# Substitutions in a helical minibinder against Csm2

The starting design was a 76-residue minibinder modelled against Csm2, a CRISPR system Cms protein from Ligilactobacillus. All structures described here, and every gain, loss or lack of change, were computed rather than measured.

Target sequence: MNEEIETSRVNFNKKGYVKSAENVIRFLKDENFHVVTNRKNGKGDYLTMSAIRNILSETSAIYDTVRSQGVETARIKLSYLKVKLVYQSGRNAAVKRFVKVSNLLGALDEVNEYYEKPEEKDWIILFCRYMEALVAYFKYYGGKD

Starting design: MEEEKEEKAKRIIKEMVEAFREFYEENGGDEGISEKELRKFVKTFAKTSGLDEKEEKELYKKFEEVVKELRKEKKQ

Predicted starting complex, target first:
Amino acid sequence: MNEEIETSRVNFNKKGYVKSAENVIRFLKDENFHVVTNRKNGKGDYLTMSAIRNILSETSAIYDTVRSQGVETARIKLSYLKVKLVYQSGRNAAVKRFVKVSNLLGALDEVNEYYEKPEEKDWIILFCRYMEALVAYFKYYGGKD
Amino acid sequence: MEEEKEEKAKRIIKEMVEAFREFYEENGGDEGISEKELRKFVKTFAKTSGLDEKEEKELYKKFEEVVKELRKEKKQ
């Protein structure tokens, strides 16, 4: 069983997203929220609450925007979040692992499939709730800071 | 069909260029982005957005233009 295929599009749906978020965090917990980057000394990167909160702050802004200003303005913030996720993944291997296992980029791509459709707002909100669930479980399972 | 795919790619590129400009304005002067980092960044974005090689090259050129433009403004 390869480790990547369980994070497919099924993870991002109205009824399963909370369970998916828990499964993601439990998987990362089994890895001690750590990715080794230097095999000689075992040094690497840790997934921290600070990194997760930085991402969460963007989703809070998206949630507020989609409800107060509308979908069009929220799309810009979603694109900004995608930029931030890719950037942070390049600078921290544990963030890269988190983004991959959670399929956050895939989830954002799924939201984009509803561009200008009646469902778009609901899917933006669902994404924000998924991210909130990830943070809640990270805190619950012993994420630091 | 070809027109719909091309229009979607143009929209994605436009949105991401705008988002990158905002991000770089907030972070670029203190963080800096090397050519290697920028290429990796664009490659990952193109892959996750379904952009082909031609569209990826276009995205890279536009991102590079943003970096150059904002660096000139900062020198003033």

The binder lay with its first two helices against a mostly helical face of the target. In helix 1, F23 packed among the target's Y80, V83, K84 and Y87, while M16 met K82, A19 met S79, and E22 and E26 rested on Y80. From helix 2, F41 covered the target's V83, V86 and Y87, T44 touched V86, and F45 lay against K82.

Polar contacts surrounded this patch. The binder's K8 and E37 formed salt bridges with E113 and R91, respectively. Its R11 hydrogen-bonded to N112, E26 to Y80, E31 to Y87, and both T48 and S49 to K82.

All substitutions were in the binder. Each design was built on and compared with the template, meaning the best design up to that point.

## T44S

T44S left the design about as likely to bind, by the model. In helix 2, threonine had packed against the target's V86, whereas serine, lacking the methyl group, only grazed it. That small hydrophobic contact apparently contributed little. The starting design remained the template.

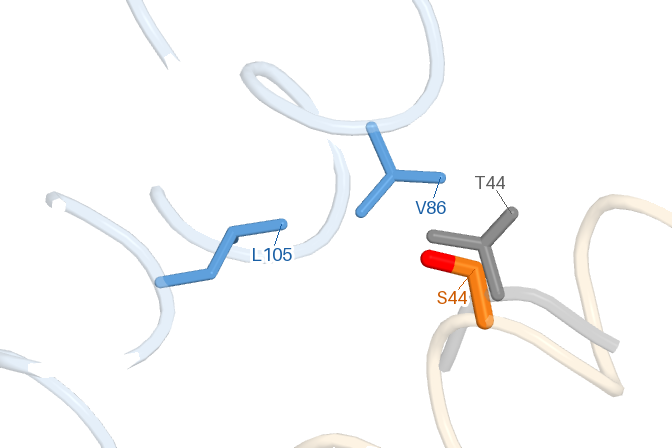
T44S is shown near the target's V86 and L105, with the old side chain in gray, the new one in orange and target residues in blue. These views use one predicted model apiece and draw its polar contacts as dashes; a bond that most other predictions lack is treated as absent in the text.

## F23K

With F23K, the model judged binding far less likely. The phenylalanine in helix 1 had sat among the target's Y80, V83, K84 and Y87, and the lysine variant could not be placed with confidence. Lysine probably suited the site poorly because it removed a broad nonpolar surface and brought a positive charge close to K84. F23 was kept.

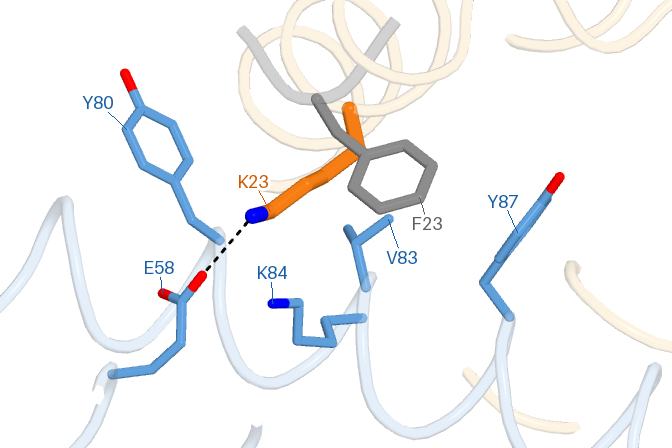
F23K is shown with the target's E58, Y80, V83, K84 and Y87.

## F45R

F45R also made predicted binding far less likely. The helix 2 phenylalanine had packed against the target's K82, and with arginine no reliable binding arrangement emerged. A lysine's hydrocarbon stem can support a nonpolar partner, but its tip repels another positive charge, which may explain the result. The template did not change.

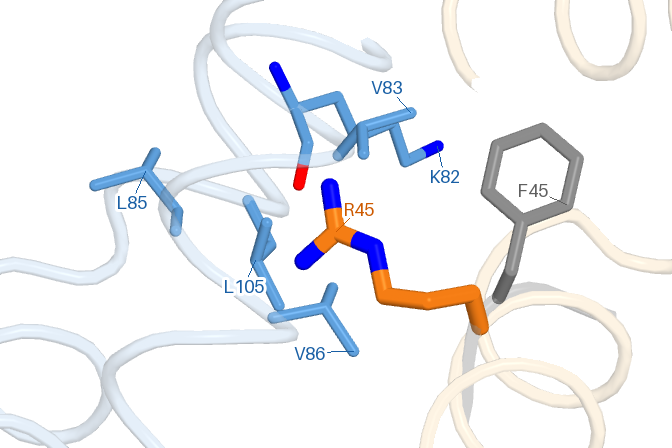
F45R, laid onto the earlier design's pose, is shown with the target's K82, V83, L85, V86 and L105.

## T48S

The T48S design was more likely to bind, according to the model, and became the template. Serine preserved the hydrogen bond that threonine had made from helix 2 to the target's K82, so the methyl group was unnecessary for that bond.

The contacts that changed were in helix 1. The binder's K8 and I12 now packed on Y115, and R11 paired with E116, while K8 lost E113 and R11 lost N112 and Y115. A smaller side chain at 48 may have let the binder settle differently, but these exchanges did not clearly explain the gain.

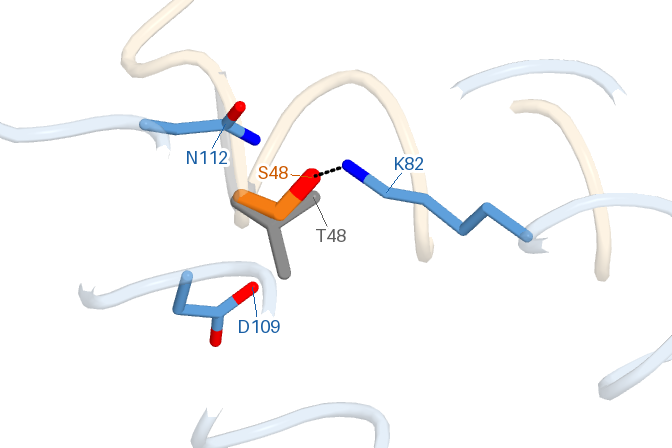
T48S is shown with the target's K82, D109 and N112, with the old binder laid onto the new pose.

## A19M

A19M produced a design that the model rated far less likely to bind. Alanine in helix 1 had fitted against the target's I76, S79 and Y80. Methionine instead met I76, K77 and Y80, and the whole binder shifted. Its K8 and R11 moved to the target's E72 and its I12 to I76, leaving Y115 and E116.

The likely cause was lack of room, since a long side chain at a close approach between helices can force them out of register. Alanine stayed.

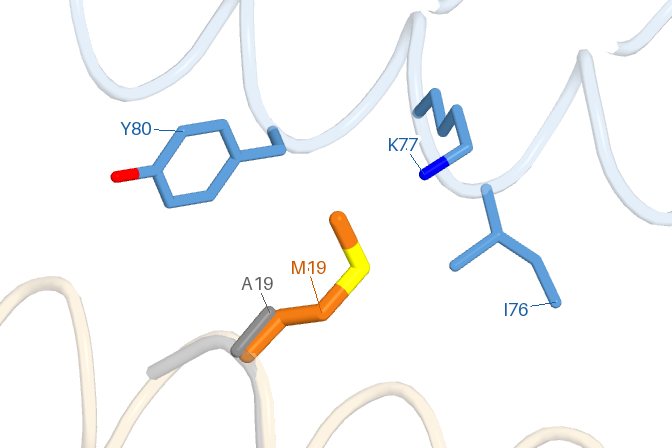
A19M is shown with the target's I76, K77 and Y80, with the old binder laid onto the new pose.

## F23L

Predicted binding became far less likely with F23L. Leucine still reached the target's Y80, V83, K84 and Y87, just as phenylalanine had. Elsewhere, the binder's F20 gained a contact with V83, but E15 lost its salt bridge to R75 and its packing on R75 and Y115.

Touching the same residues was evidently not enough. Together with F23K, this suggested that the site favored the size and flat face of an aromatic ring over a merely hydrophobic side chain. The substitution was dropped.

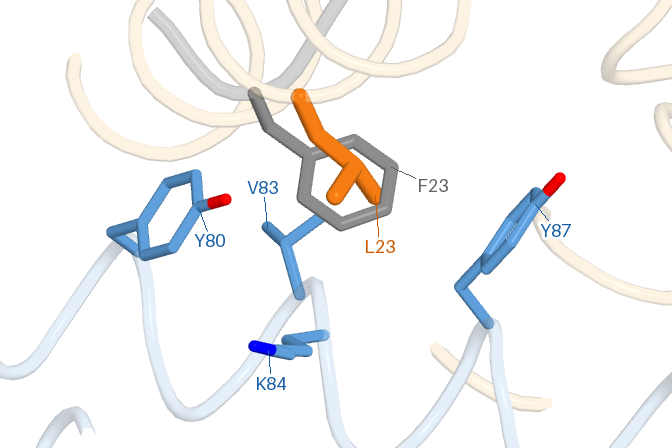
F23L is shown with the target's Y80, V83, K84 and Y87.

## N27L + F45W

Combining N27L and F45W left the binder far less likely to bind in the model. N27, in helix 1, had only brushed the target's Y80 and Y87, while F45 had packed on K82 and V83. The variant had no dependable pose from which to read new contacts. Tryptophan may have been too bulky, or leucine may have disturbed the polar rim, but the effects could not be separated. Neither was retained.

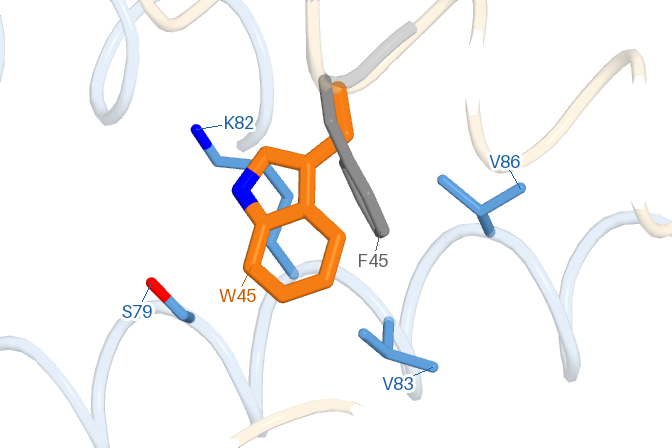
F45W, laid onto the earlier design's pose, is shown with the target's S79, K82, V83 and V86.

## F41M

F41M raised the modelled likelihood of binding. In helix 2, phenylalanine had covered the target's V83, V86 and Y87. Methionine kept V86 and Y87 but gave up V83, and the binder's I33 came to pack on Y87.

A slimmer, flexible side chain may have preserved the useful hydrophobic contact while allowing its neighbors to fit more closely. This design, carrying F41M + T48S, became the template.

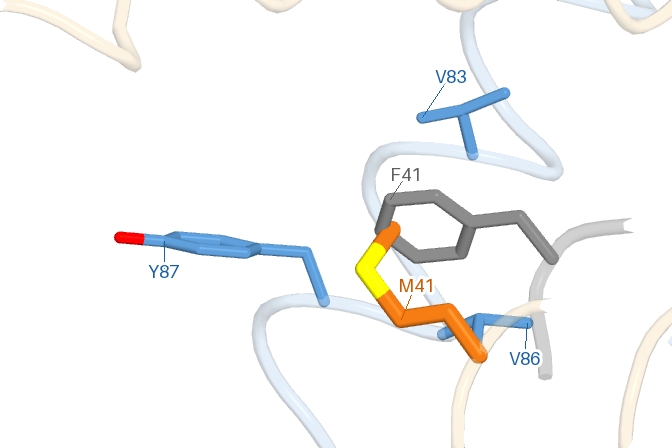
F41M is shown with the target's V83, V86 and Y87.

## K8L

The model found the K8L design less likely to bind. In the current template, K8 near the start of helix 1 again formed a salt bridge with the target's E113. Leucine packed on Y115 instead, and the binder's R11 gained packing against E116. These contacts apparently did not compensate for losing a positive charge beside an acidic part of the target, and K8 was kept.

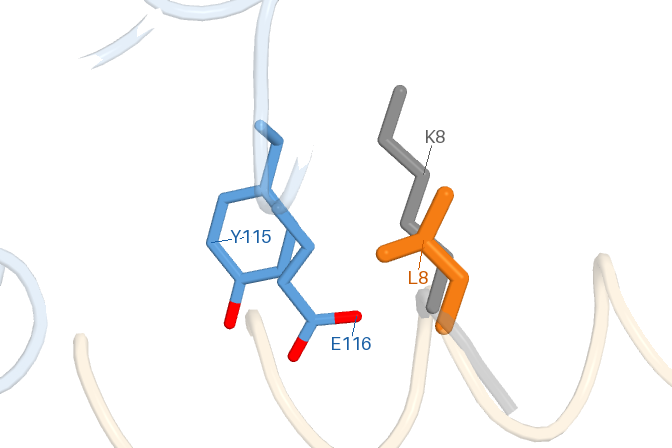
K8L is shown with the target's Y115 and E116, with the old binder laid onto the new pose.

## I12K + G29K

Together, I12K and G29K made the design more likely to bind, by the model. In helix 1, I12 had made only glancing contact with the target's N112, whereas lysine formed salt bridges with D109 and E113. Position 29 had no consistent target contact as either glycine or lysine. The binder also gained packing of K8 on E113 and hydrogen bonds from E15 to N112 and from N27 to Y80.

Charge matching at position 12 was the most visible explanation, although neither substitution was tested alone and an indirect effect of K29 remained possible. Both entered the template.

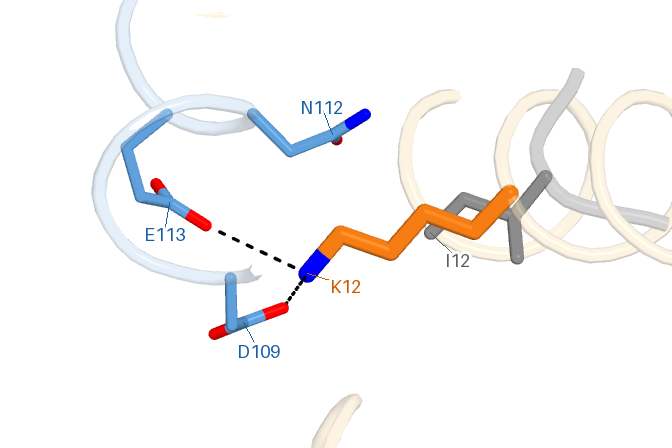
I12K is shown with the target's D109, N112 and E113.

## E15K

E15K sharply lowered the predicted likelihood of binding. The helix 1 glutamate had hydrogen-bonded to the target's N112, while lysine only skimmed R75 and S79. The binder's K8 also lost E113, and R11 lost its bond to N112. New contacts from A19 to Y80 and from the G32 backbone to Y87 did not make up for this.

The charge reversal probably cost a hydrogen-bond acceptor and added repulsion from the target's R75 and the binder's own R11 and K12. The template kept E15.

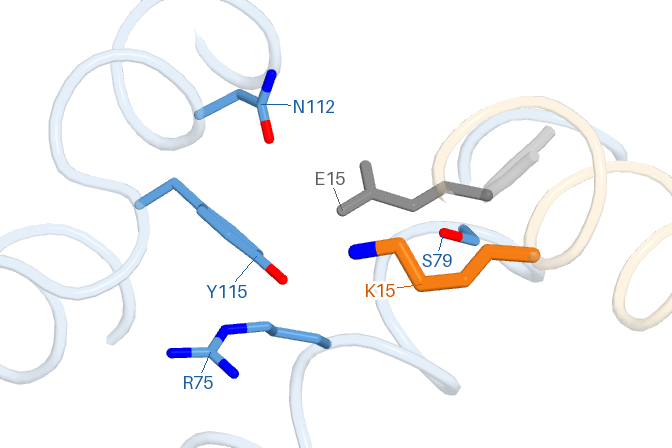
E15K is shown with the target's R75, S79, N112 and Y115.

## E26R + E37A

The design with E26R + E37A was less likely to bind, as modelled, and was set aside. Arginine at 26 in helix 1 packed on and hydrogen-bonded to the target's Y80, as glutamate had. Alanine at 37 in helix 2 lost the salt bridge to R91 and made no lasting contact in its place. Farther away, the binder's K8 left E113 and R11 lost its bond to N112, while K8 and K12 met Y115 and R11 paired with E116.

The missing R91 bridge was a plausible cause, but removing both acidic side chains at once left the responsibility unresolved.

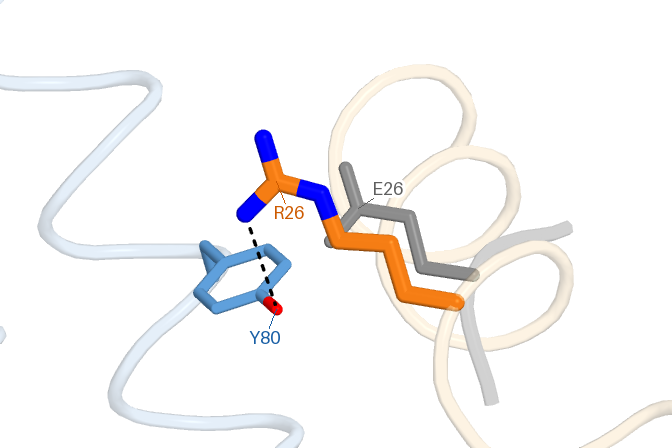
E26R is shown with the target's Y80.

## K8R + A19M

With K8R + A19M, binding was predicted to be far less likely. K8 had packed and paired with the target's E113, and A19 had rested on S79, but the model could not settle on a credible complex for the variant. A19M alone had already done badly on an earlier template, so crowding at 19 was the leading suspect. Little could be learned about arginine at 8, and neither substitution was carried forward.

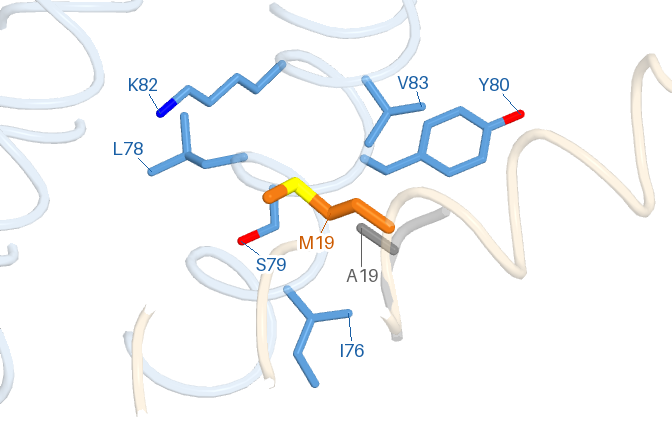
A19M, laid onto the earlier design's pose, is shown with the target's I76, L78, S79, Y80, K82 and V83.

## F45L

F45L made essentially no difference to the modelled likelihood of binding. Leucine packed on the target's K82, V83 and V86, as phenylalanine had, and here the aromatic ring seemed dispensable. A nonpolar side chain of moderate size appeared sufficient, consistent with the poor results for arginine and for the pair that included tryptophan. With no gain, F45 stayed.

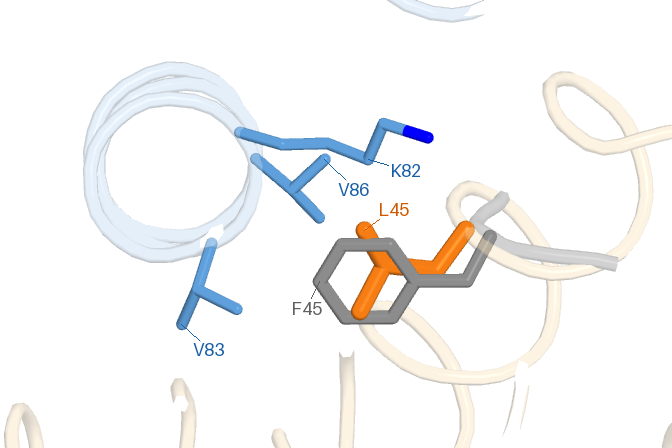
F45L is shown with the target's K82, V83 and V86.

## M41V

By the model, the M41V design was about as likely to bind as the template, which was retained. Methionine had packed on the target's V86 and Y87, and valine packed on V83 and V86. A shorter, branched side chain seemed able to cover enough of this hydrophobic patch.

The binder's K8, R11 and K12 also shifted toward Y115 and E116, at the expense of contacts with E113 and N112. Similar shifts had now accompanied better, worse and unchanged predictions, making them a poor guide to the outcome.

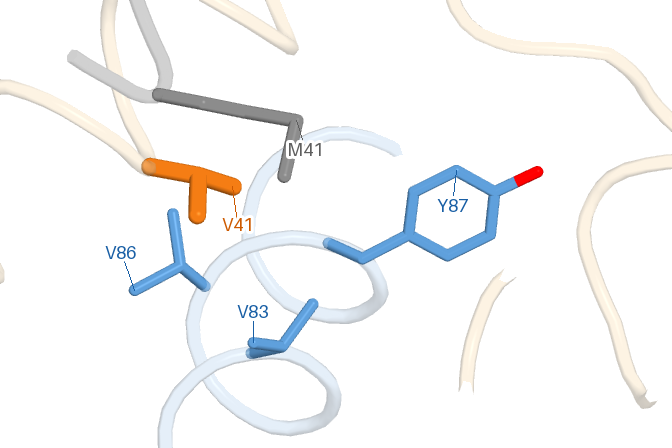
M41V is shown with the target's V83, V86 and Y87.

## M41A

Shortening the same residue further with M41A made predicted binding less likely. Where methionine had packed on the target's V86 and Y87, alanine scarcely reached V86. The binder's I33 also lost Y87, although F20 gained V83. Alanine probably left the patch underfilled, which suggested a lower size limit that valine still met. Methionine remained in the template.

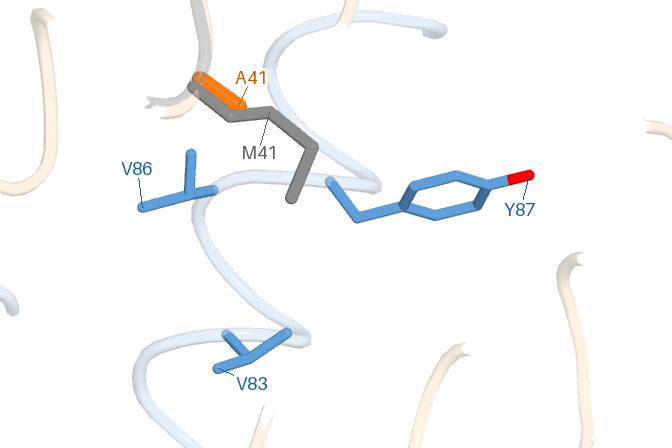
M41A is shown with the target's V83, V86 and Y87.

## F20H

F20H was far less likely to bind in the model's estimate and was discarded. F20, in helix 1, had made only slight contact with the target's V83, yet the histidine variant yielded no trustworthy pose. So light a contact did not explain so large a loss. The phenylalanine may have supported the binder's own hydrophobic core, holding its helices in a shape that the more polar histidine could not maintain.

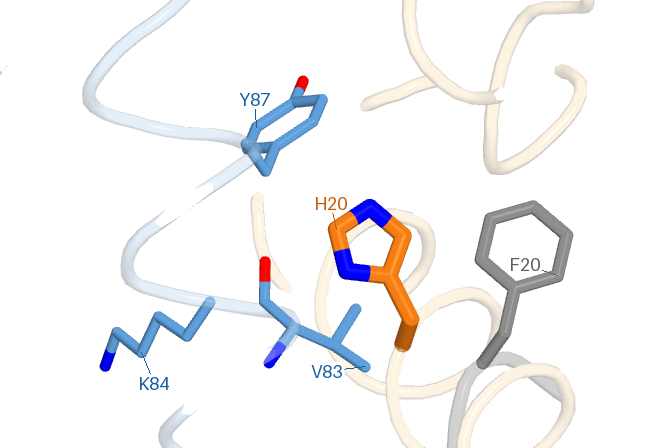
F20H, laid onto the earlier design's pose, is shown with the target's V83, K84 and Y87.

## F23Y + M41F

The pair F23Y + M41F reduced the computed likelihood of binding. Tyrosine kept the packing on the target's Y80, V83, K84 and Y87 and added a hydrogen bond to Q88. Phenylalanine at 41 added V83 to methionine's contacts with V86 and Y87. The binder's K8, R11 and K12 again moved toward Y115 and E116.

Added contacts thus did not ensure a better design. Because M41F reversed an earlier improvement, it could have accounted for the decline, leaving the effect of tyrosine uncertain. The template was unchanged.

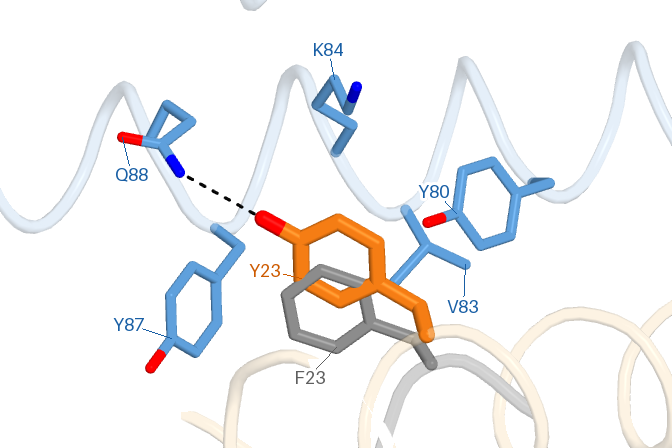
F23Y is shown with the target's Y80, V83, K84, Y87 and Q88.

## E15L

E15L gave a design that was less likely to bind, by the model, and it was not adopted. Leucine could not reproduce glutamate's hydrogen bond to the target's N112 and only brushed I76 and S79. The binder's A19 gained packing on Y80, but K8 lost its packing on E113 and N27 its hydrogen bond to Y80.

The decline was milder than with E15K. This fitted the idea that losing glutamate's polar contact carried one cost and introducing a positive charge added another.

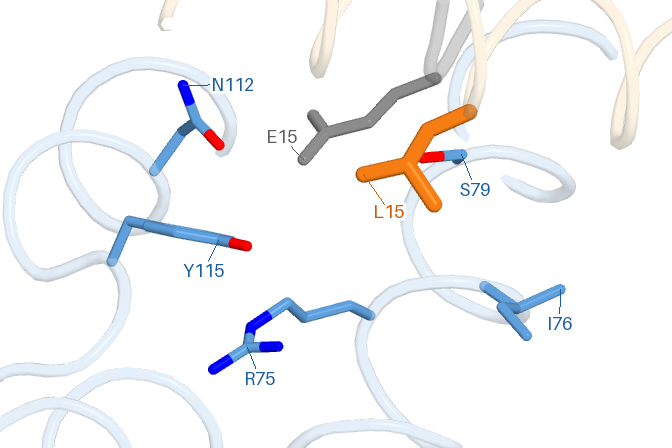
E15L is shown with the target's R75, I76, S79, N112 and Y115.

## The design with I12K + G29K + F41M + T48S

The best design overall carried I12K + G29K + F41M + T48S. The model placed its interface with confidence and rated it far more likely to bind than the starting design.

Final design: MEEEKEEKAKRKIKEMVEAFREFYEENGKDEGISEKELRKMVKTFAKSSGLDEKEEKELYKKFEEVVKELRKEKKQ

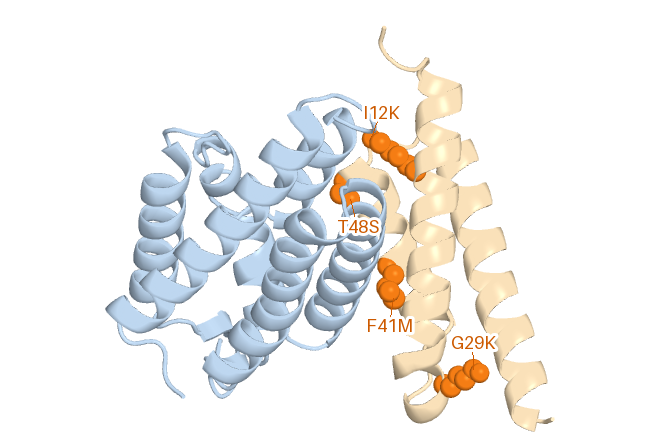
The whole final complex is shown with the target in pale blue, the binder in pale orange and the side chains that differ from the start as orange spheres.

## What the predictions favored against Csm2

The predictions favored a closely fitted nonpolar center over the target's Y80, V83, V86 and Y87 and the stems of K82 and K84. On the binder, this meant phenylalanine at 23, a small residue such as alanine at 19, methionine or valine at 41, and phenylalanine or leucine at 45. Phenylalanine was also preferred at 20, perhaps to support the fold.

Around that center, the favored designs matched the target's charges and hydrogen-bonding groups. Binder lysines at 8 and 12 faced the acidic patch of D109 and E113, and glutamate at 15 bonded to N112. Serines at 48 and 49 met K82, while glutamates at 31 and 37 paired with R91. The separate contributions of positions 12, 31, 37 and 49 were not established, and position 44 accepted either threonine or serine.

The predictions argued most strongly against positive charge at binder positions 15, 23 or 45, bulk at 19, histidine at 20 and leucine at 23. They also disfavored leucine at 8 or 15 and, at 41, either a residue as small as alanine or a return to phenylalanine.